Mutating a nanobody against tRNA 2-thiouridine synthesizing protein A

The target was tRNA 2-thiouridine synthesizing protein A from Rhodospirillaceae, or possibly one domain of it. The site combined a proline-bearing N-terminal stretch with a strand running from L68 to E74 in the target. All structures and binding effects described here were computed, and none was measured. Numbering is sequential along each chain.

Target sequence: MTATDPPNADRTADRVLDARDLRCPLPVLRARKVLVGMEAGAVLEVCANDPASVEDFRRFCEQGAADLVAQHAEGDGLYRHWLRRRPA

Starting nanobody: EVQLVESGGGLVRAGGSLRLSCAASLRTSYGDNYNMGWFRQDPGKEREFVAAINSIDGSTSYPDSVKGRFTISKDNARNAVYLQMNNLKPEDTAVYYCAVWWTSGNGRWELWYWGQGTQVTVSS

The two are predicted to dock like this:
């Protein structure tokens, strides 16, 4: 991030998955199932309250399951993950 | 785990000054190049960018609405950032959030951590 570009904290999604109260590996497994049904390039927002979800979704995307757009850890313990469906 | 604690908010008359502080507990496993900064939010609206400072080169960024009135600074030894707010206006009333964020080298991935916020109220 450079000083010449204002940061954009706003994120939008085509679908939202509520995975709060789920623990590893359930948020990732549910997200994979939802992503299969989405159009290529569409964005899924996953809501979790497990701190482990940050690393879990990073690994999920590093393995090629989706493109990781952004992750936000909110001050109240909510974790939000934006995943982009890859072309088939 | 990253944690951010804001302080310094309060009630002040228009024309006055406040200094916000944000103490950060950071993990270096996400890399040494990050930004810290401040956003503010009115109820029912999205968070508005206020100020940022880069960890590597110390470069700063501000929107026009606060340029010349607000100054961000960083204390690397304490891992803290400060926002000096001068000539405050009623329009500056908001909850102010500290944030830290990392961006991948190709700009495709971002990781954001947010504080819980501190209220700033500017009365006329």
């Amino acid at each position: 991030m450079t000083a010449t570009d204002p940061p954009n904290a706003d994120r939008t999604a085509d679908r939202v998955l509520d995975a709060r109260d789920l623990r590893c590996p359930l948020p990732v497994l549910r997200a994979r199932k939802v992503l299969v049904g989405m159009e290529a390039g569409a964005v899924l927002e996953v809501c979790a309250n497990d701190p482990a979800s940050v690393e879990d979704f990073r690994r999920f995307c590093e393995q090629g399951a989706a493109d990781l757009v952004a992750q936000h850890a909110e001050g109240d313990g909510l974790y939000r993950h934006w995943l982009r469906r890859r072309p088939a | 785990e990253v944690q951010l604690v804001e302080s310094g908010g309060g009630l002040v008359r228009a024309g006055g000054s406040l200094r916000l502080s944000c103490a950060a507990s950071l993990r270096t496993s996400y890399g040494d190049n990050y930004n810290m900064g401040w956003f503010r939010q009115d109820p029912g609206k999205e968070r508005e960018f206020v100020a940022a400072i880069n960890s590597i080169d110390g470069s700063t960024s501000y929107p026009d609405s606060v340029k010349g009135r607000f100054t961000i600074s960083k204390d690397n030894a304490r891992n803290a950032v400060y926002l000096q707010m001068n000539n405050l206006k009623p329009e500056d009333t908001a909850v102010y959030y500290c944030a830290v964020w990392w961006t991948s080298g190709n700009g495709r991935w971002e990781l954001w951590y947010w504080g819980q916020g501190t209220q700033v109220t500017v009365s006329s």

In the starting model, the binder's CDR3 and the framework after it lay along that strand, with E110, W112 and W114 making backbone hydrogen bonds to target V69, Q71, A73 and G75. Binder F39, F49 and W101 packed against target P7. The starting design was the first running best, and every mutation below is in the binder.

The first candidate combined E110W and W112V in CDR3, and it was predicted to bind far worse. E110 had formed a salt bridge with target R11, and W112 had packed against target N8, A9 and H72. Tryptophan cannot keep the charge pair and valine covers less surface, but no reliable pose emerged to show which mattered.

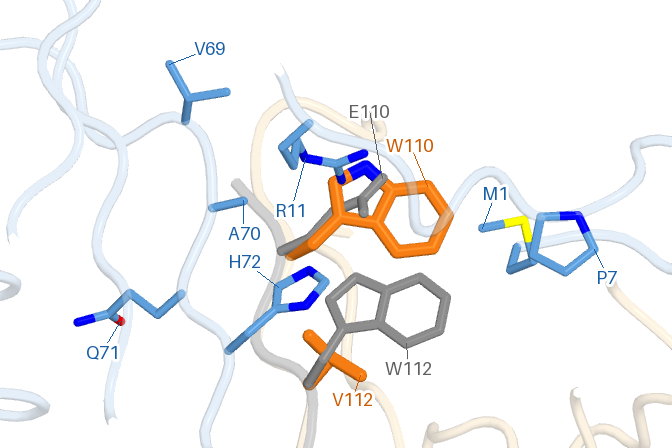
E110W and W112V overlaid on the earlier pose near target P7, R11 and H72, with old side chains gray, new ones orange and target residues blue. Only one of the repeated predictions is pictured each time, with dashes for its possible hydrogen bonds; a bond that most other predictions lack is treated as absent in the text.

The next candidate, G107K with E110W and W112V, was computed to strongly disfavor complex formation. G107, also in CDR3, had made no consistent target contact. Adding a lysine there did not rescue the other two mutations, and the pose remained uncertain.

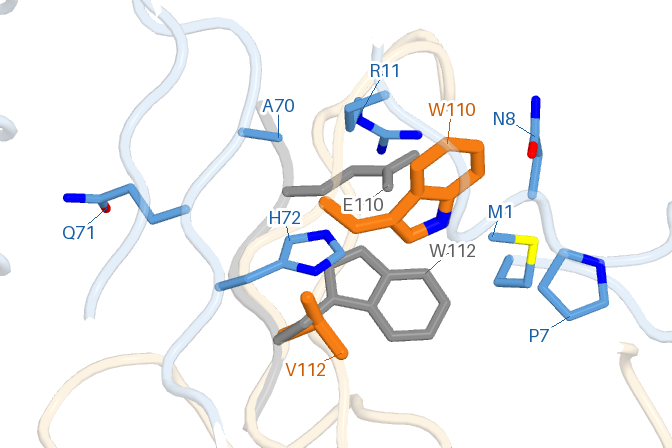
E110W and W112V overlaid on the earlier pose near target N8, R11 and H72.

In the presence of G107K and W112V, predicted binding appeared greatly diminished, again without a dependable pose. E110 was intact, so its replacement could not explain all the losses so far. Shrinking W112 or stiffening the loop by removing glycine might have been responsible.

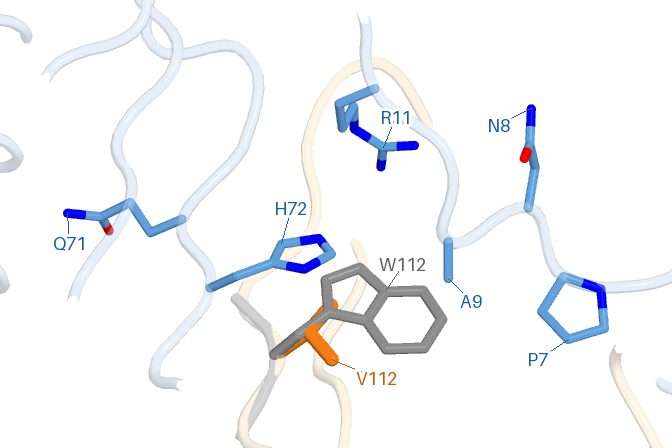
W112V overlaid on the earlier pose near target N8, A9 and H72.

The variant with E110W alone was predicted to bind far worse. The complex could not be modelled with confidence, which suggested that the starting design needed the glutamate's salt bridge to target R11 or could not accommodate the large ring.

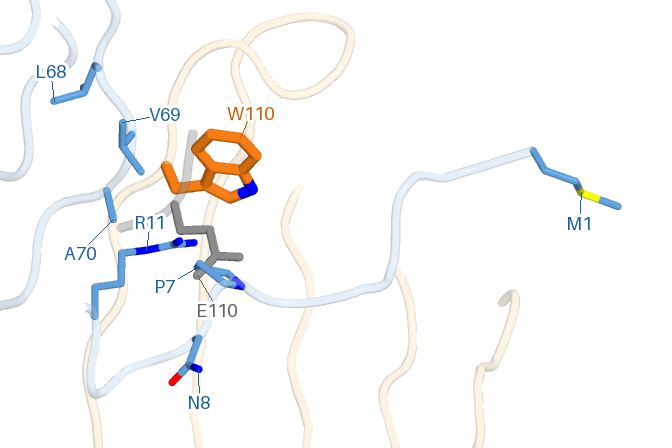
E110W near target P7, N8 and R11.

Pairing R108S in CDR3 with E110W likely disfavored complex formation, by a wide computed margin. Arginine and serine at 108 both only grazed target L68 and V69. This time W110 could be placed, keeping the backbone hydrogen bonds to target V69 and Q71 and resting against P7. That packing apparently did not repay the lost salt bridge.

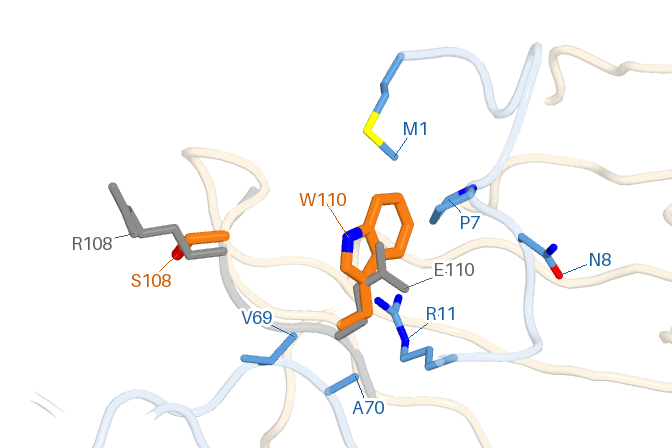
E110W and R108S with target P7, R11 and V69.

With Y113F in CDR3, predicted binding appeared essentially unaffected. Both rings packed against target A73, so the hydroxyl seemed to contribute little. The running best kept its tyrosine.

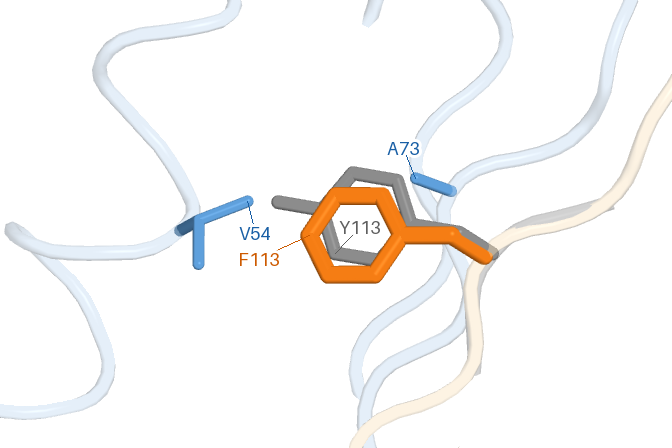
Y113F with target V54 and A73.

The candidate carrying S61W in CDR2 and L111F in CDR3 was expected to bind far worse. S61 had just brushed target A3, while L111 had packed against target Q71. Both replacements added aromatic bulk and might have crowded the interface, though no trustworthy pose was available to check this.

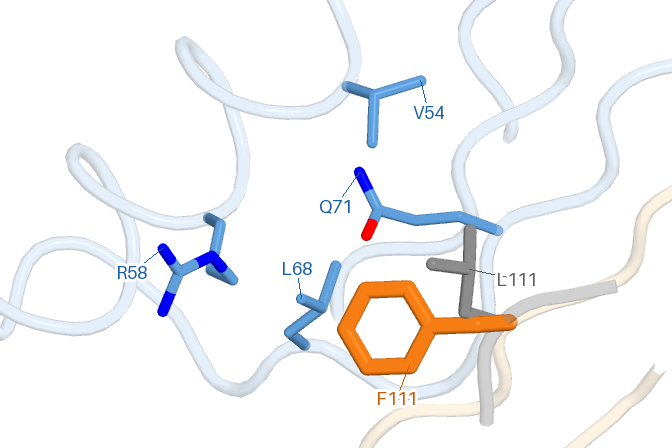
L111F overlaid on the earlier pose near target V54, R58, L68 and Q71.

N35A in CDR1 together with E110W was modelled as heavily disfavoring the complex, and the pose was unresolved. N35 had made only marginal contact with target M1. Since E110W had caused a large drop by itself, the result said little about alanine.

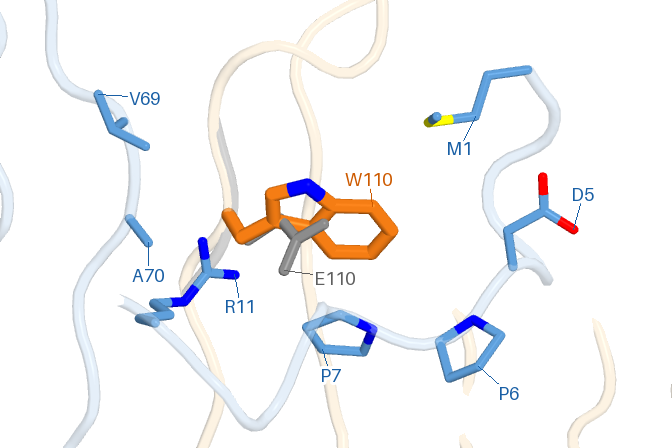
E110W near target D5, P6, P7 and R11.

In the presence of N35A and W112V, computed binding appeared sharply reduced, with no settled pose. The pair trimmed both the residue near target M1 and the one covering target N8, A9 and H72. Neither had been tested alone, so their effects could not be separated.

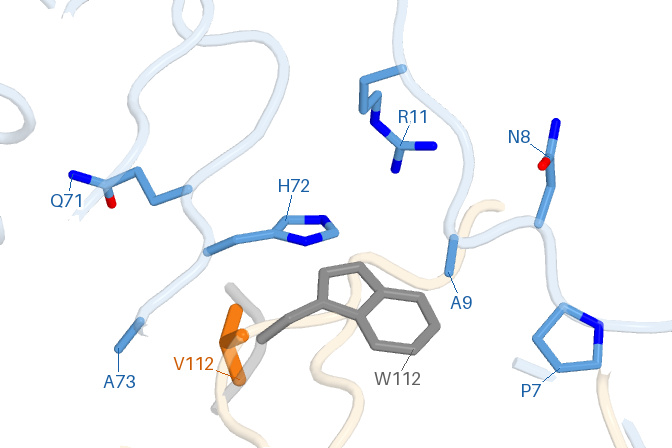
W112V overlaid on the earlier pose near target N8, A9 and H72.

The variant combining S59R in CDR2 with W112V was predicted to bind better. V112 kept the backbone hydrogen bonds to target Q71 and A73 and packed against P7 and H72. Binder R47 gained packing on target A9 and a backbone hydrogen bond to D10, and binder W101 bonded to the backbone of target D5, although binder F49 lost contact with P7.

Valine suits a strand, and its smaller size may have let the target's N-terminal stretch settle differently. Yet every earlier W112V candidate had scored poorly, and R59 merely skimmed target T4, as serine had skimmed A3, so the contacts did not explain why this pairing differed. Both mutations entered the running best.

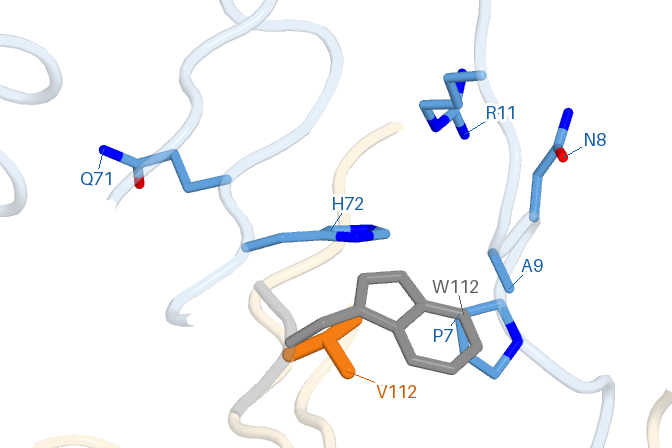
W112V near target P7, A9 and H72.

On that background, N35S, R108N and L111E likely worked strongly against the modelled complex. N35 had by now packed against target T4, R108 had remained peripheral, and L111 had still rested on target Q71. Exchanging that leucine for a charged residue was one plausible cost, but without a reliable pose no single mutation could be blamed.

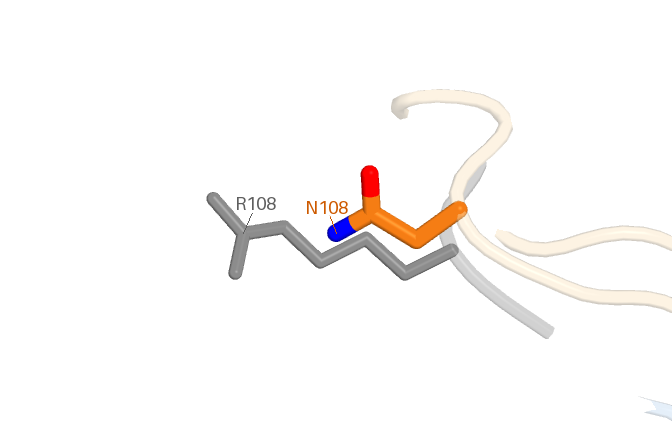
R108N overlaid on the earlier pose, with no target residue close enough to be drawn.

With R59S and the CDR3 mutations W109F and E110P, predicted binding appeared much weaker, and the pose was uncertain. W109 had packed against target R58 and L68. In the running best, E110 paired with target R11, packed on P7 and A70, and hydrogen-bonded to N8, Q71 and H72. Proline lacks both the carboxylate and the backbone NH used in strand pairing, so it probably fitted badly, although the smaller ring at 109 and the reversal at 59 could also have contributed.

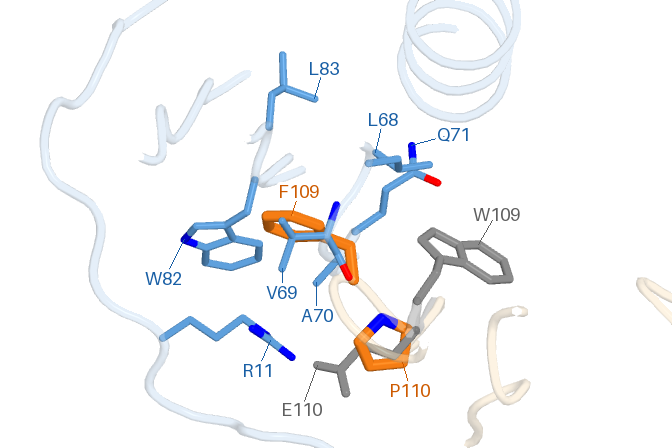
E110P and W109F overlaid on the earlier pose near target R11, L68, V69 and Q71.

The candidate with Y30R in CDR1, E110Y and Y113P was predicted to bind far worse and could not be placed confidently. Y30 had lain only lightly against target V54. Tyrosine at 110 removed the charge that paired with target R11, and proline replaced the ring on target A73, possibly distorting the strand between V112 and W114.

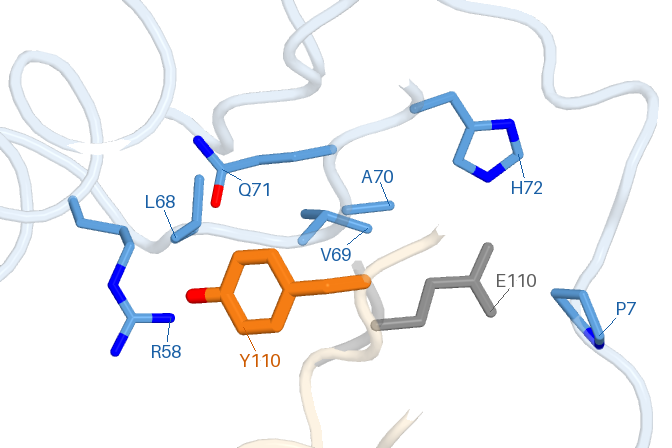
E110Y overlaid on the earlier pose near target P7, A70 and H72.

G107K, R108S and E110W together likely favored complex formation in the model. K107 reached target D5, an acidic partner suited to lysine, where glycine had made no steady contact. S108 stayed at the fringe of target L68 and V69. W110 gave up the glutamate's polar side-chain contacts but packed against target D5, P6, P7 and A70, with backbone hydrogen bonds to V69 and Q71. Binder R47 gained a hydrogen bond to the backbone of target A9, while binder W109 lost contact with target R58.

Aromatic rings pack well against prolines, and W110 now covered more of that stretch than it had with R108S alone. Given its earlier results, the benefit seemed to depend on the accompanying mutations. All three were carried into the running best.

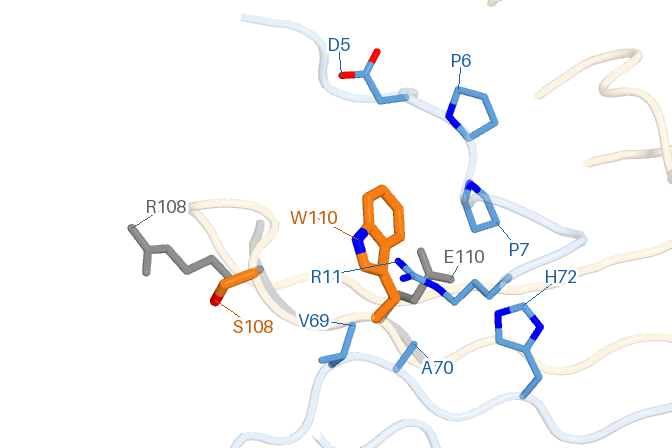
E110W and R108S with target D5, P6, P7 and A70.

In the presence of N35A alone, predicted binding appeared enhanced. N35 had hydrogen-bonded to the backbone of target A3 and packed against T4, whereas alanine scarcely reached either. However, binder A52 in CDR2 now packed against target T4, suggesting that the smaller side chain let the target settle closer there. This candidate became the running best.

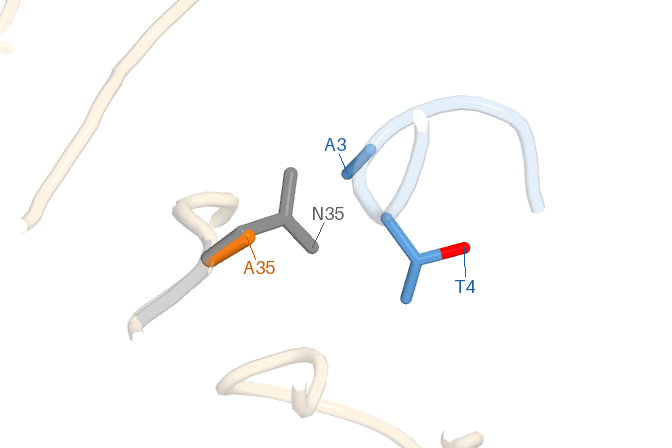
N35A beside target A3 and T4.

The variant with Y30V and the CDR3 mutation W101V was expected to bind far worse. Position 30 traded a faint contact with target V54 for one with R58. W101 had packed against target D5, P6 and P7 and hydrogen-bonded to the D5 backbone, but valine retained only P7. Binder R47 also lost its hydrogen bond to target A9, while binder A35 gained packing on target A3. Losing the indole seemed the likelier cause, though it was not isolated.

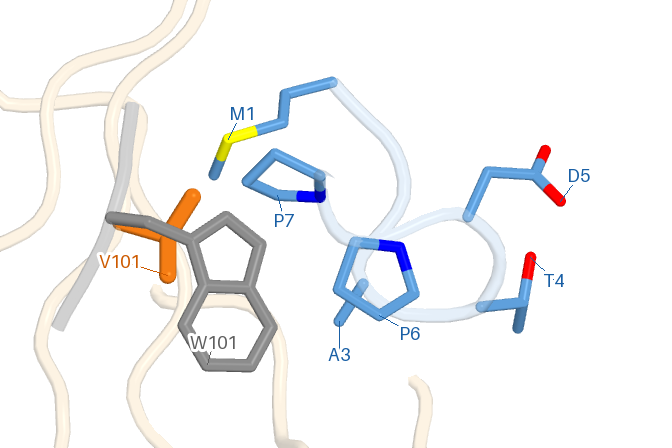
W101V near target D5, P6 and P7.

R59G with L111R was computed to disfavor the complex severely, leaving no credible pose. R59 had only skirted target M1 and T4, and L111 had packed against target Q71. Arginine might have been too long or too polar for the leucine's place, but the loss of R59 could also have mattered.

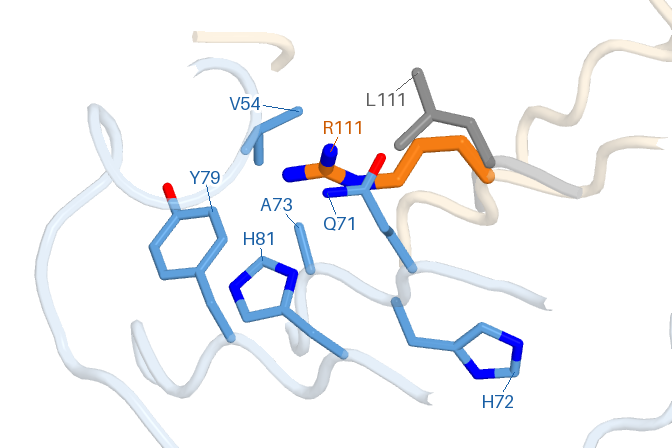
L111R overlaid on the earlier pose near target V54, Q71 and A73.

The best design overall carried N35A, S59R, G107K, R108S, E110W and W112V. It was predicted to bind far better than the start, with a confidently modelled interface that included a salt bridge between binder K107 and target D5.

Final nanobody: EVQLVESGGGLVRAGGSLRLSCAASLRTSYGDNYAMGWFRQDPGKEREFVAAINSIDGRTSYPDSVKGRFTISKDNARNAVYLQMNNLKPEDTAVYYCAVWWTSGNKSWWLVYWGQGTQVTVSS

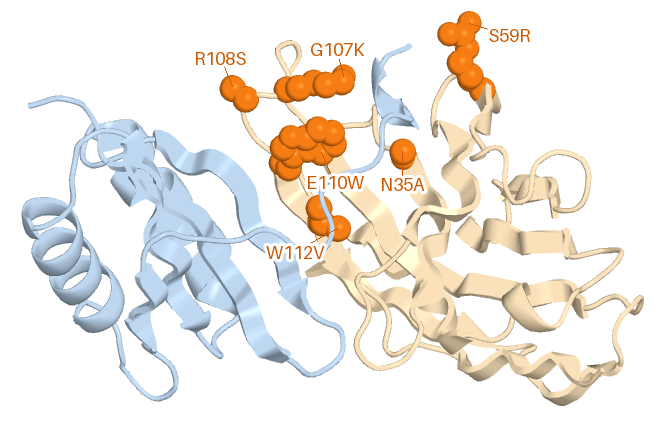
The final complex, with the target pale blue, the binder pale orange and the side chains that differ from the start as orange spheres.

For this target, the predictions favored a binder whose backbone at 110, 112 and 114 paired with the target from V69 to G75, and whose aromatic residues F39, F49, W101 and W110 packed around target P6 and P7. Binder W109, L111, Y113 and W114 supplied packing along the target strand, with phenylalanine serving equally at 113. Positive side chains at binder 47 and 107 met target E74 and D5, and a small residue at binder 35 was preferred near target T4.

The predictions favored W110 and V112 only in combination, with R59 present in both cases and K107 and S108 accompanying W110. Otherwise the starting glutamate and tryptophan were the safer choices. They argued against proline in the pairing strand, a small residue at 101, charged or aromatic replacements for L111, and removing R59 once V112 was in place, although each of those warnings came from candidates with several mutations.